Student: How does a binder grip a site where acidic side chains surround a small hydrophobic patch and a glycine loop? The target is the nucleoid-associated protein HKM06_06805 from a Spirochaetales bacterium, possibly just one domain of it.

Target sequence: MNPFEMIKNLQEMQANVQKMQERLSRVTAMGYAGGDLVKLELNGQMEIVSLQIDPSCVDKNEVVLLQDLVRSAHTDALHKIREKMKEEAGGLMPNFNLPGMV

The starting binder, an 82-residue minibinder: MSRRERRRREKRRVRRIAREARVHAGAVLEAGKLPRSYYRFALANLRMARVLLRRVGELTEEEREELEELEEELEEEEEAAA

This is the structural model for those sequences.
């Protein structure tokens, strides 16, 4: 393989990785804690794309409890995004052995 | 919306939150042998429900005892969980 062909193959691979990342970023799931008091949204890149805390659960004397609710909402979102990514992976990456960035 | 209507809506919301927390805690305890995070999740929900019930004046002595019993059971399972 000549150097020019190698550069083109790498550029195509980079473009495919970017397209994959963009699709994963569009997959989202919402986690909850305290009913609807804390809502945390993750995307397929595992980024927190939103966090909503109802003012009714904010209490200066119960900060640890709020921290626990946020962690719980994150755990809930993490479980849901993993399940959703399994479904999306079936459609996005039928062959999980595709050559990619390592 | 009047103060009276806001207070009624808030009480209804808190009662719903508490009911859901108790149902979920019961289901988690009935299932048993779950990852620690499930027990922590149920605990956080119950503890927040108790705080909210007290704040809106809906926490009876009987309910407080019932919630405390559920919390103790969840704490035991959390400590035992892997």

Tutor: It has to cover nonpolar surface while accommodating nearby charges and backbone groups. This one approaches with its first two helices. All structures and binding effects here are computed, not measured. We compare each variant with the reference, the best design so far.

Student: Binder F41, in helix 2, rests against target Y32, A33 and S72, while R64, in helix 3, has no lasting contact. What is F41A/R64E predicted to do to affinity?

Tutor: Raise it, so this becomes the reference. A41 only grazes target S72, and E64 stays off the interface. The ring may have crowded the site, but either replacement could be responsible.

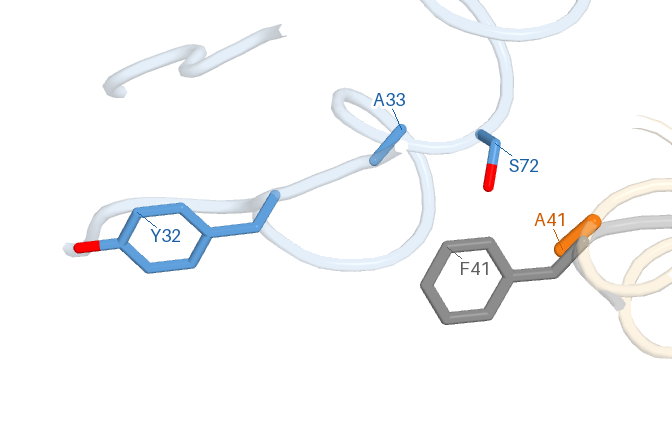
F41A near target Y32, A33 and S72, with the old side chain gray, the new one orange and target residues blue. These views use one predicted model apiece and draw its polar contacts as dashes; a bond that most other predictions lack is treated as absent in the text.

Student: I17, in helix 1, leans on target L37. A41 grazes target S72, and L52 brushes target L37 and S56. How would you classify the predicted effect of I17A/A41V/L52I on binding?

Tutor: Greatly decreased, with no reliable pose. Alanine may leave target L37 uncovered, or the β-branched newcomers may fit helix 2 poorly.

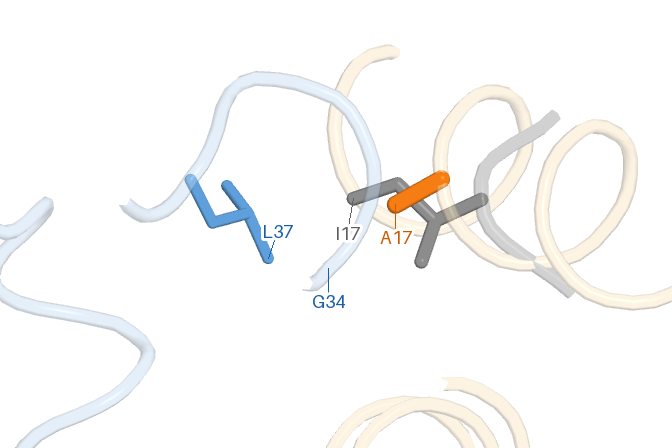
I17A beside target G34 and L37.

Student: Besides A41 near target S72, there is R47 lying against target L65. Is A41D/R47F expected to hold on as well as the reference?

Tutor: No, far less well. D41 hydrogen-bonds to target S72 and F47 still meets L65, but binder V51 loses target E62. The new bond may not repay the cost of bringing a carboxylate to an acidic surface.

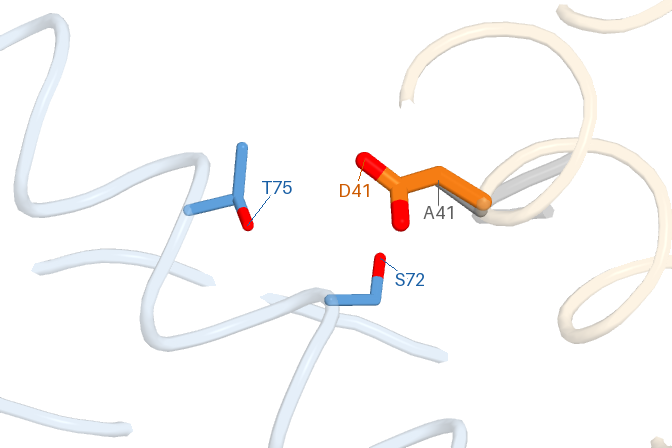
A41D beside target S72 and T75.

Student: E20 only skims target G35. If the reference acquires E20K/A41D, again replacing the alanine by target S72, which way does modelled binding move?

Tutor: Downward. K20 still only skims target G35, and D41 presses on S72 without a hydrogen bond. Both variants with D41 fall behind, which casts suspicion on it without isolating it.

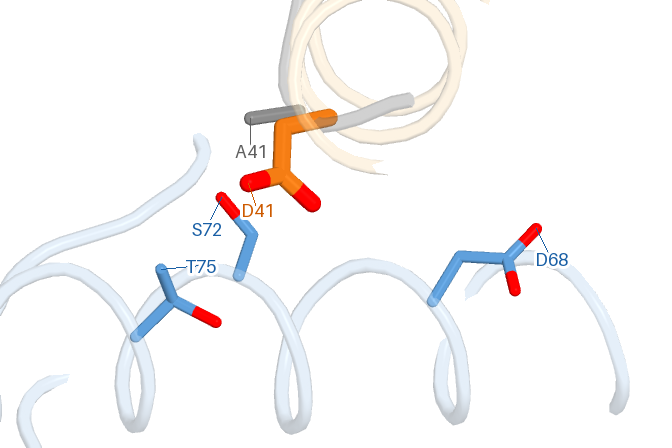
A41D among target D68, S72 and T75.

Student: What would you anticipate from I17H/R47K, at the residues touching target L37 and L65 respectively?

Tutor: A predicted decline. H17 keeps target L37 and adds contact with G34, including a backbone hydrogen bond, while K47 keeps L65. The contacts don't explain the loss.

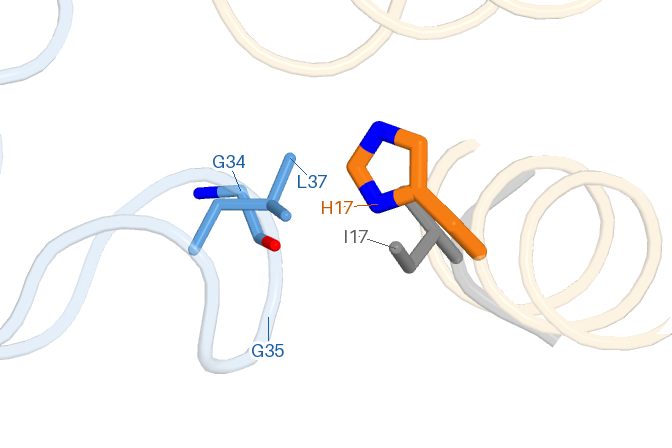
I17H beside target G34, G35 and L37.

Student: R13 forms salt bridges with target D36 and D54, and N45 hydrogen-bonds to the backbone of target G34. What does R13N/N45I do to computed affinity?

Tutor: It reduces it sharply, and no dependable pose emerges. Asparagine lacks arginine's charge, and isoleucine's side chain cannot hydrogen-bond, so two polar attachments are probably lost together.

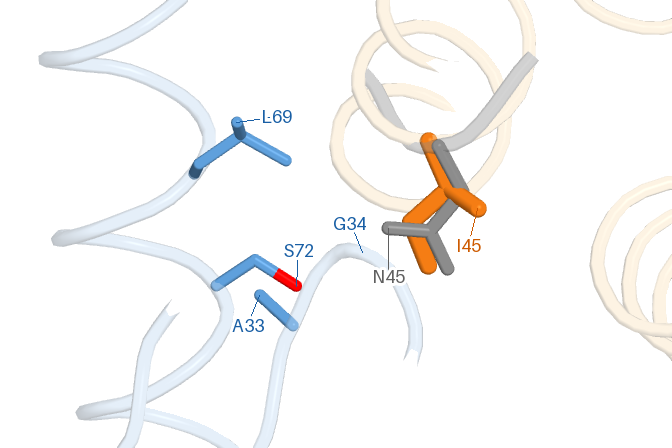
N45I, laid onto the reference pose, near target A33, G34, L69 and S72.

Student: M48 nestles against target C57, L65 and L69. How do the predictions classify I17V/A41Q/M48S, which also changes the neighbors of target L37 and S72?

Tutor: Binding is greatly decreased, and the pose shifts. S48 keeps only target L69, V17 meets G34, and Q41 reaches T75 and hydrogen-bonds to H79. Other contacts form, but binder N45, R47 and V51 lose their former partners. Serine is probably too small and polar for the hydrophobic patch.

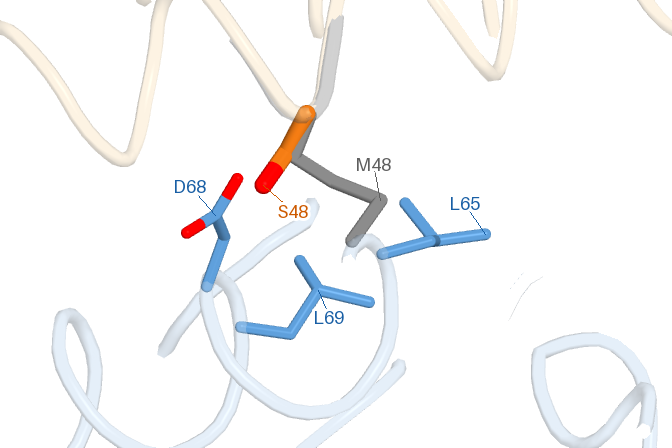
M48S, with the old binder laid onto the new pose, near target L65, D68 and L69.

Student: R13 pairs with target D36 and D54, and Y38 lightly touches target H79. Does R13Q/Y38S hold on as well in the model?

Tutor: Yes, about as well, though the reference stays. Q13 merely brushes target D36 and L37, and S38 has no steady partner. Those salt bridges appear dispensable, perhaps because water competes for the charges. That points to N45I as the likelier problem in R13N/N45I.

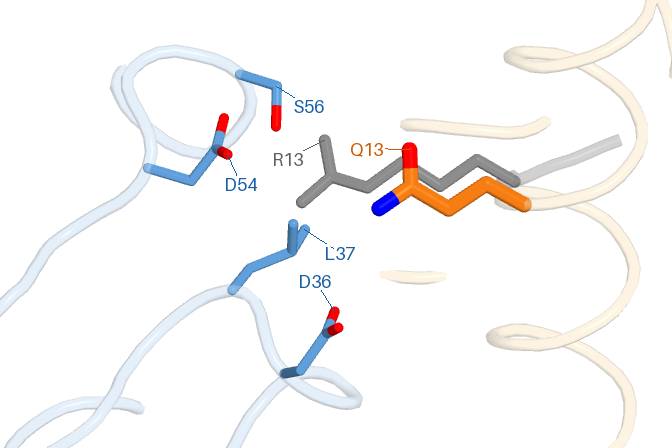
R13Q near target D36, L37, D54 and S56.

Student: A44 sits against target D68 and L69, and R55 hydrogen-bonds to the backbone of target S56. Where would A44R/R55F send predicted binding?

Tutor: Steeply downward, without a credible pose. Arginine may be too long or too charged for position 44, and phenylalanine cannot supply R55's hydrogen bond.

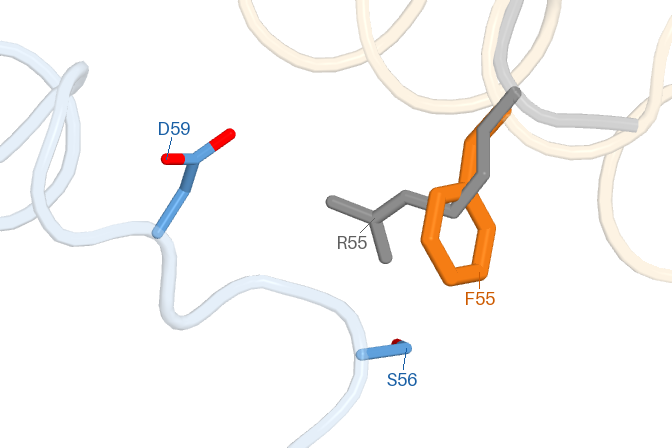
R55F, laid onto the reference pose, near target S56 and D59.

Student: R40 has no steady partner in this reference. What do you anticipate from R13W/R40M, which also replaces the arginine bridging target D36 and D54?

Tutor: A decline in modelled binding. W13 lies against target L37 and S56, and M40 gains no lasting contact. Since glutamine was tolerated at 13, the lost salt bridges seem an insufficient explanation. The bulky ring or the loss of R40's charge may contribute.

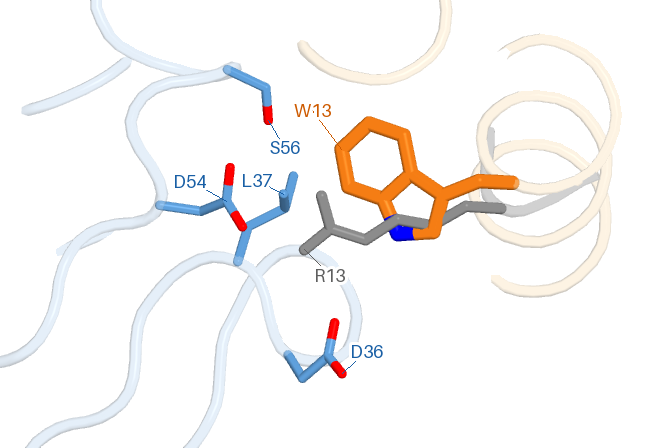
R13W near target D36, L37, D54 and S56.

Student: N45 and R55 bond to the target backbone at G34 and S56 respectively. What is N45L/R55K expected to do to affinity?

Tutor: Reduce it greatly, leaving no trustworthy pose. Leucine is about asparagine's size but offers the loop no polar group. Lysine keeps the charge, yet may not reproduce arginine's reach and bonding geometry.

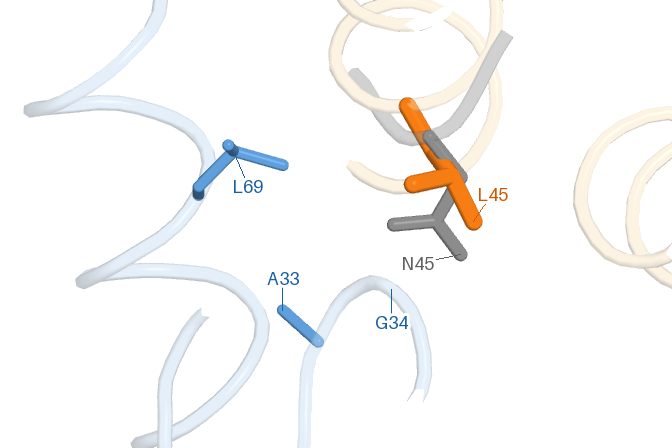
N45L beside target A33, G34 and L69.

Student: A44 touches target D68 and L69, N45 bonds to target G34, and E63, in helix 3, has no steady contact. How would you classify predicted binding for A44I/N45D/E63L?

Tutor: Increased, making this the new reference. I44 meets the same target pair, D45 keeps the backbone bond, and L63 stays clear. Binder S37 gains a hydrogen bond to target H79, while R47 loosens from L65. Isoleucine plausibly fills the space better, and aspartate can accept a bond from a backbone NH, but their contributions aren't separated.

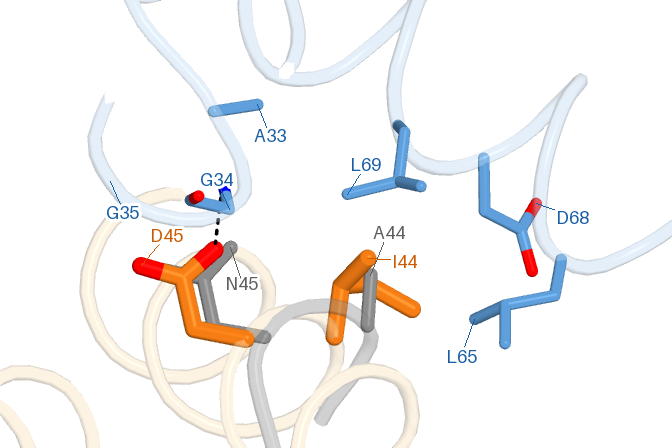
A44I and N45D near target G34, L65, D68 and L69.

Student: Now A41 grazes target S72, D45 bonds to target G34, and R47 just reaches target L65. Is A41W/D45F/R47V predicted to hold on as well?

Tutor: No, much less well, and its placement is uncertain. Two large rings may crowd the interface, and phenylalanine cannot make the side-chain bond to the loop.

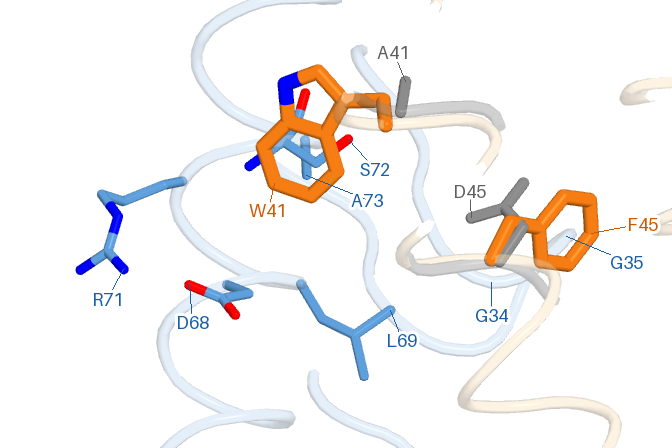
A41W and D45F, laid onto the reference pose, near target G34, G35, L69 and S72.

Student: V51 contacts target E62 and L65. With D45N/V51R, which also alters the partner of target G34, which direction does computed binding take?

Tutor: Downward. N45 keeps the backbone bond, while R51 forms a salt bridge with target E62 but loses L65. Nonpolar contact may be worth more there than an ion pair, or aspartate may suit the loop better than asparagine.

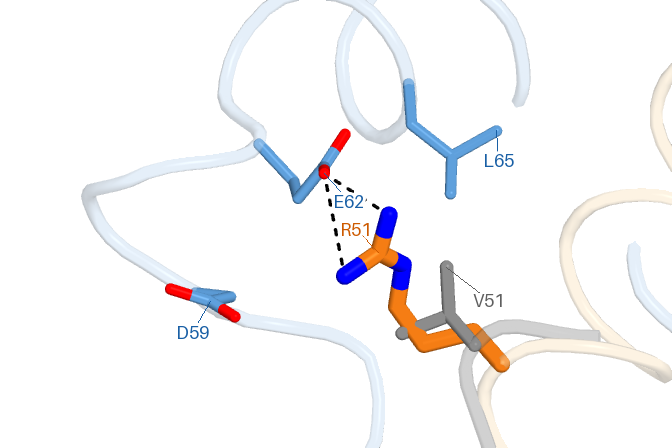
V51R near target D59, E62 and L65.

Student: In this reference R40 forms a salt bridge with target D68, while E78, in helix 3, has no steady partner. What would you anticipate from R40E/E78I?

Tutor: Essentially no predicted change, so the reference stands. Neither new residue makes a lasting target contact. Even reversing the charge at 40 is tolerated here, suggesting that its bridge adds little.

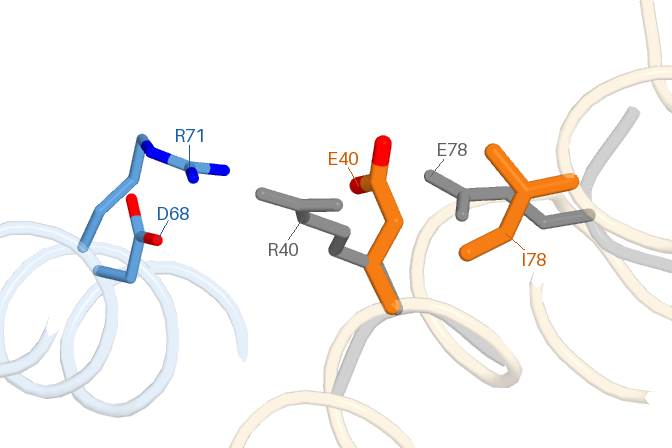
R40E and E78I, with target D68 and R71 shown.

Student: Binder S37 bonds to target H79, D45 bonds to target G34, and L52 brushes target L37 and S56. What does S37N/D45M/L52H do to modelled affinity?

Tutor: It cuts it severely, with no convincing pose. Again a nonpolar residue at 45 probably leaves the loop without a partner, though the other replacements may add to the damage.

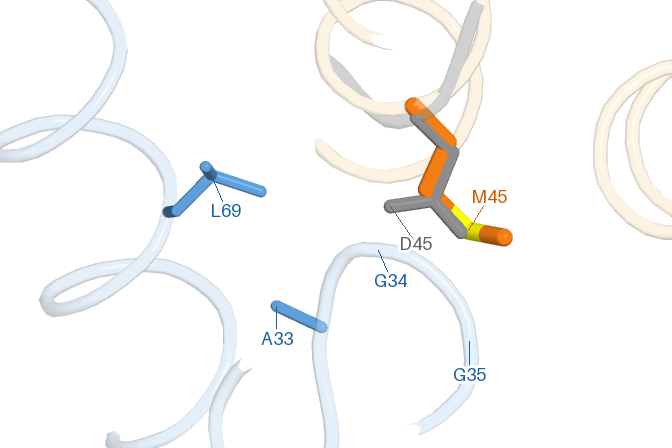
D45M, laid onto the reference pose, near target A33, G34, G35 and L69.

Student: Which design comes out best overall?

Tutor: The one carrying F41A/A44I/N45D/E63L/R64E. It is predicted to bind far better than the starting design, with a confidently modelled interface.

Its sequence: MSRRERRRREKRRVRRIAREARVHAGAVLEAGKLPRSYYRAALIDLRMARVLLRRVGELTEELEEELEELEEELEEEEEAAA

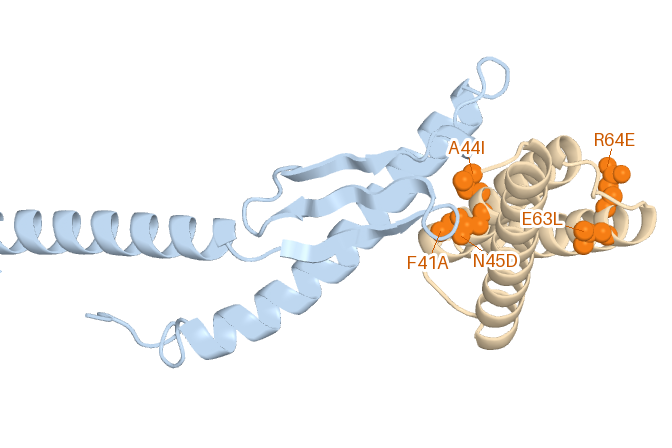
The final complex, with the target pale blue, the binder pale orange and side chains that differ from the start as orange spheres.

Student: So what does this target want from a binder?

Tutor: The predictions favor a nonpolar center on helix 2: I44 against target D68 and L69, M48 against C57, L65 and L69, and V51 against E62 and L65. From helix 1, I17 covers target L37. They also favor small alanine at binder position 41, aspartate or asparagine at 45 for the backbone of target G34, and arginine at 55 for target S56 and D59.

The salt bridges from binder R13 and R40 look negotiable, and the one from R16 is untested. The predictions argue against bulk or negative charge at 41, a small polar residue at 48, and above all a nonpolar residue at 45, which always comes with the loss of a reliable pose. Since every variant combines replacements, each preference remains an inference.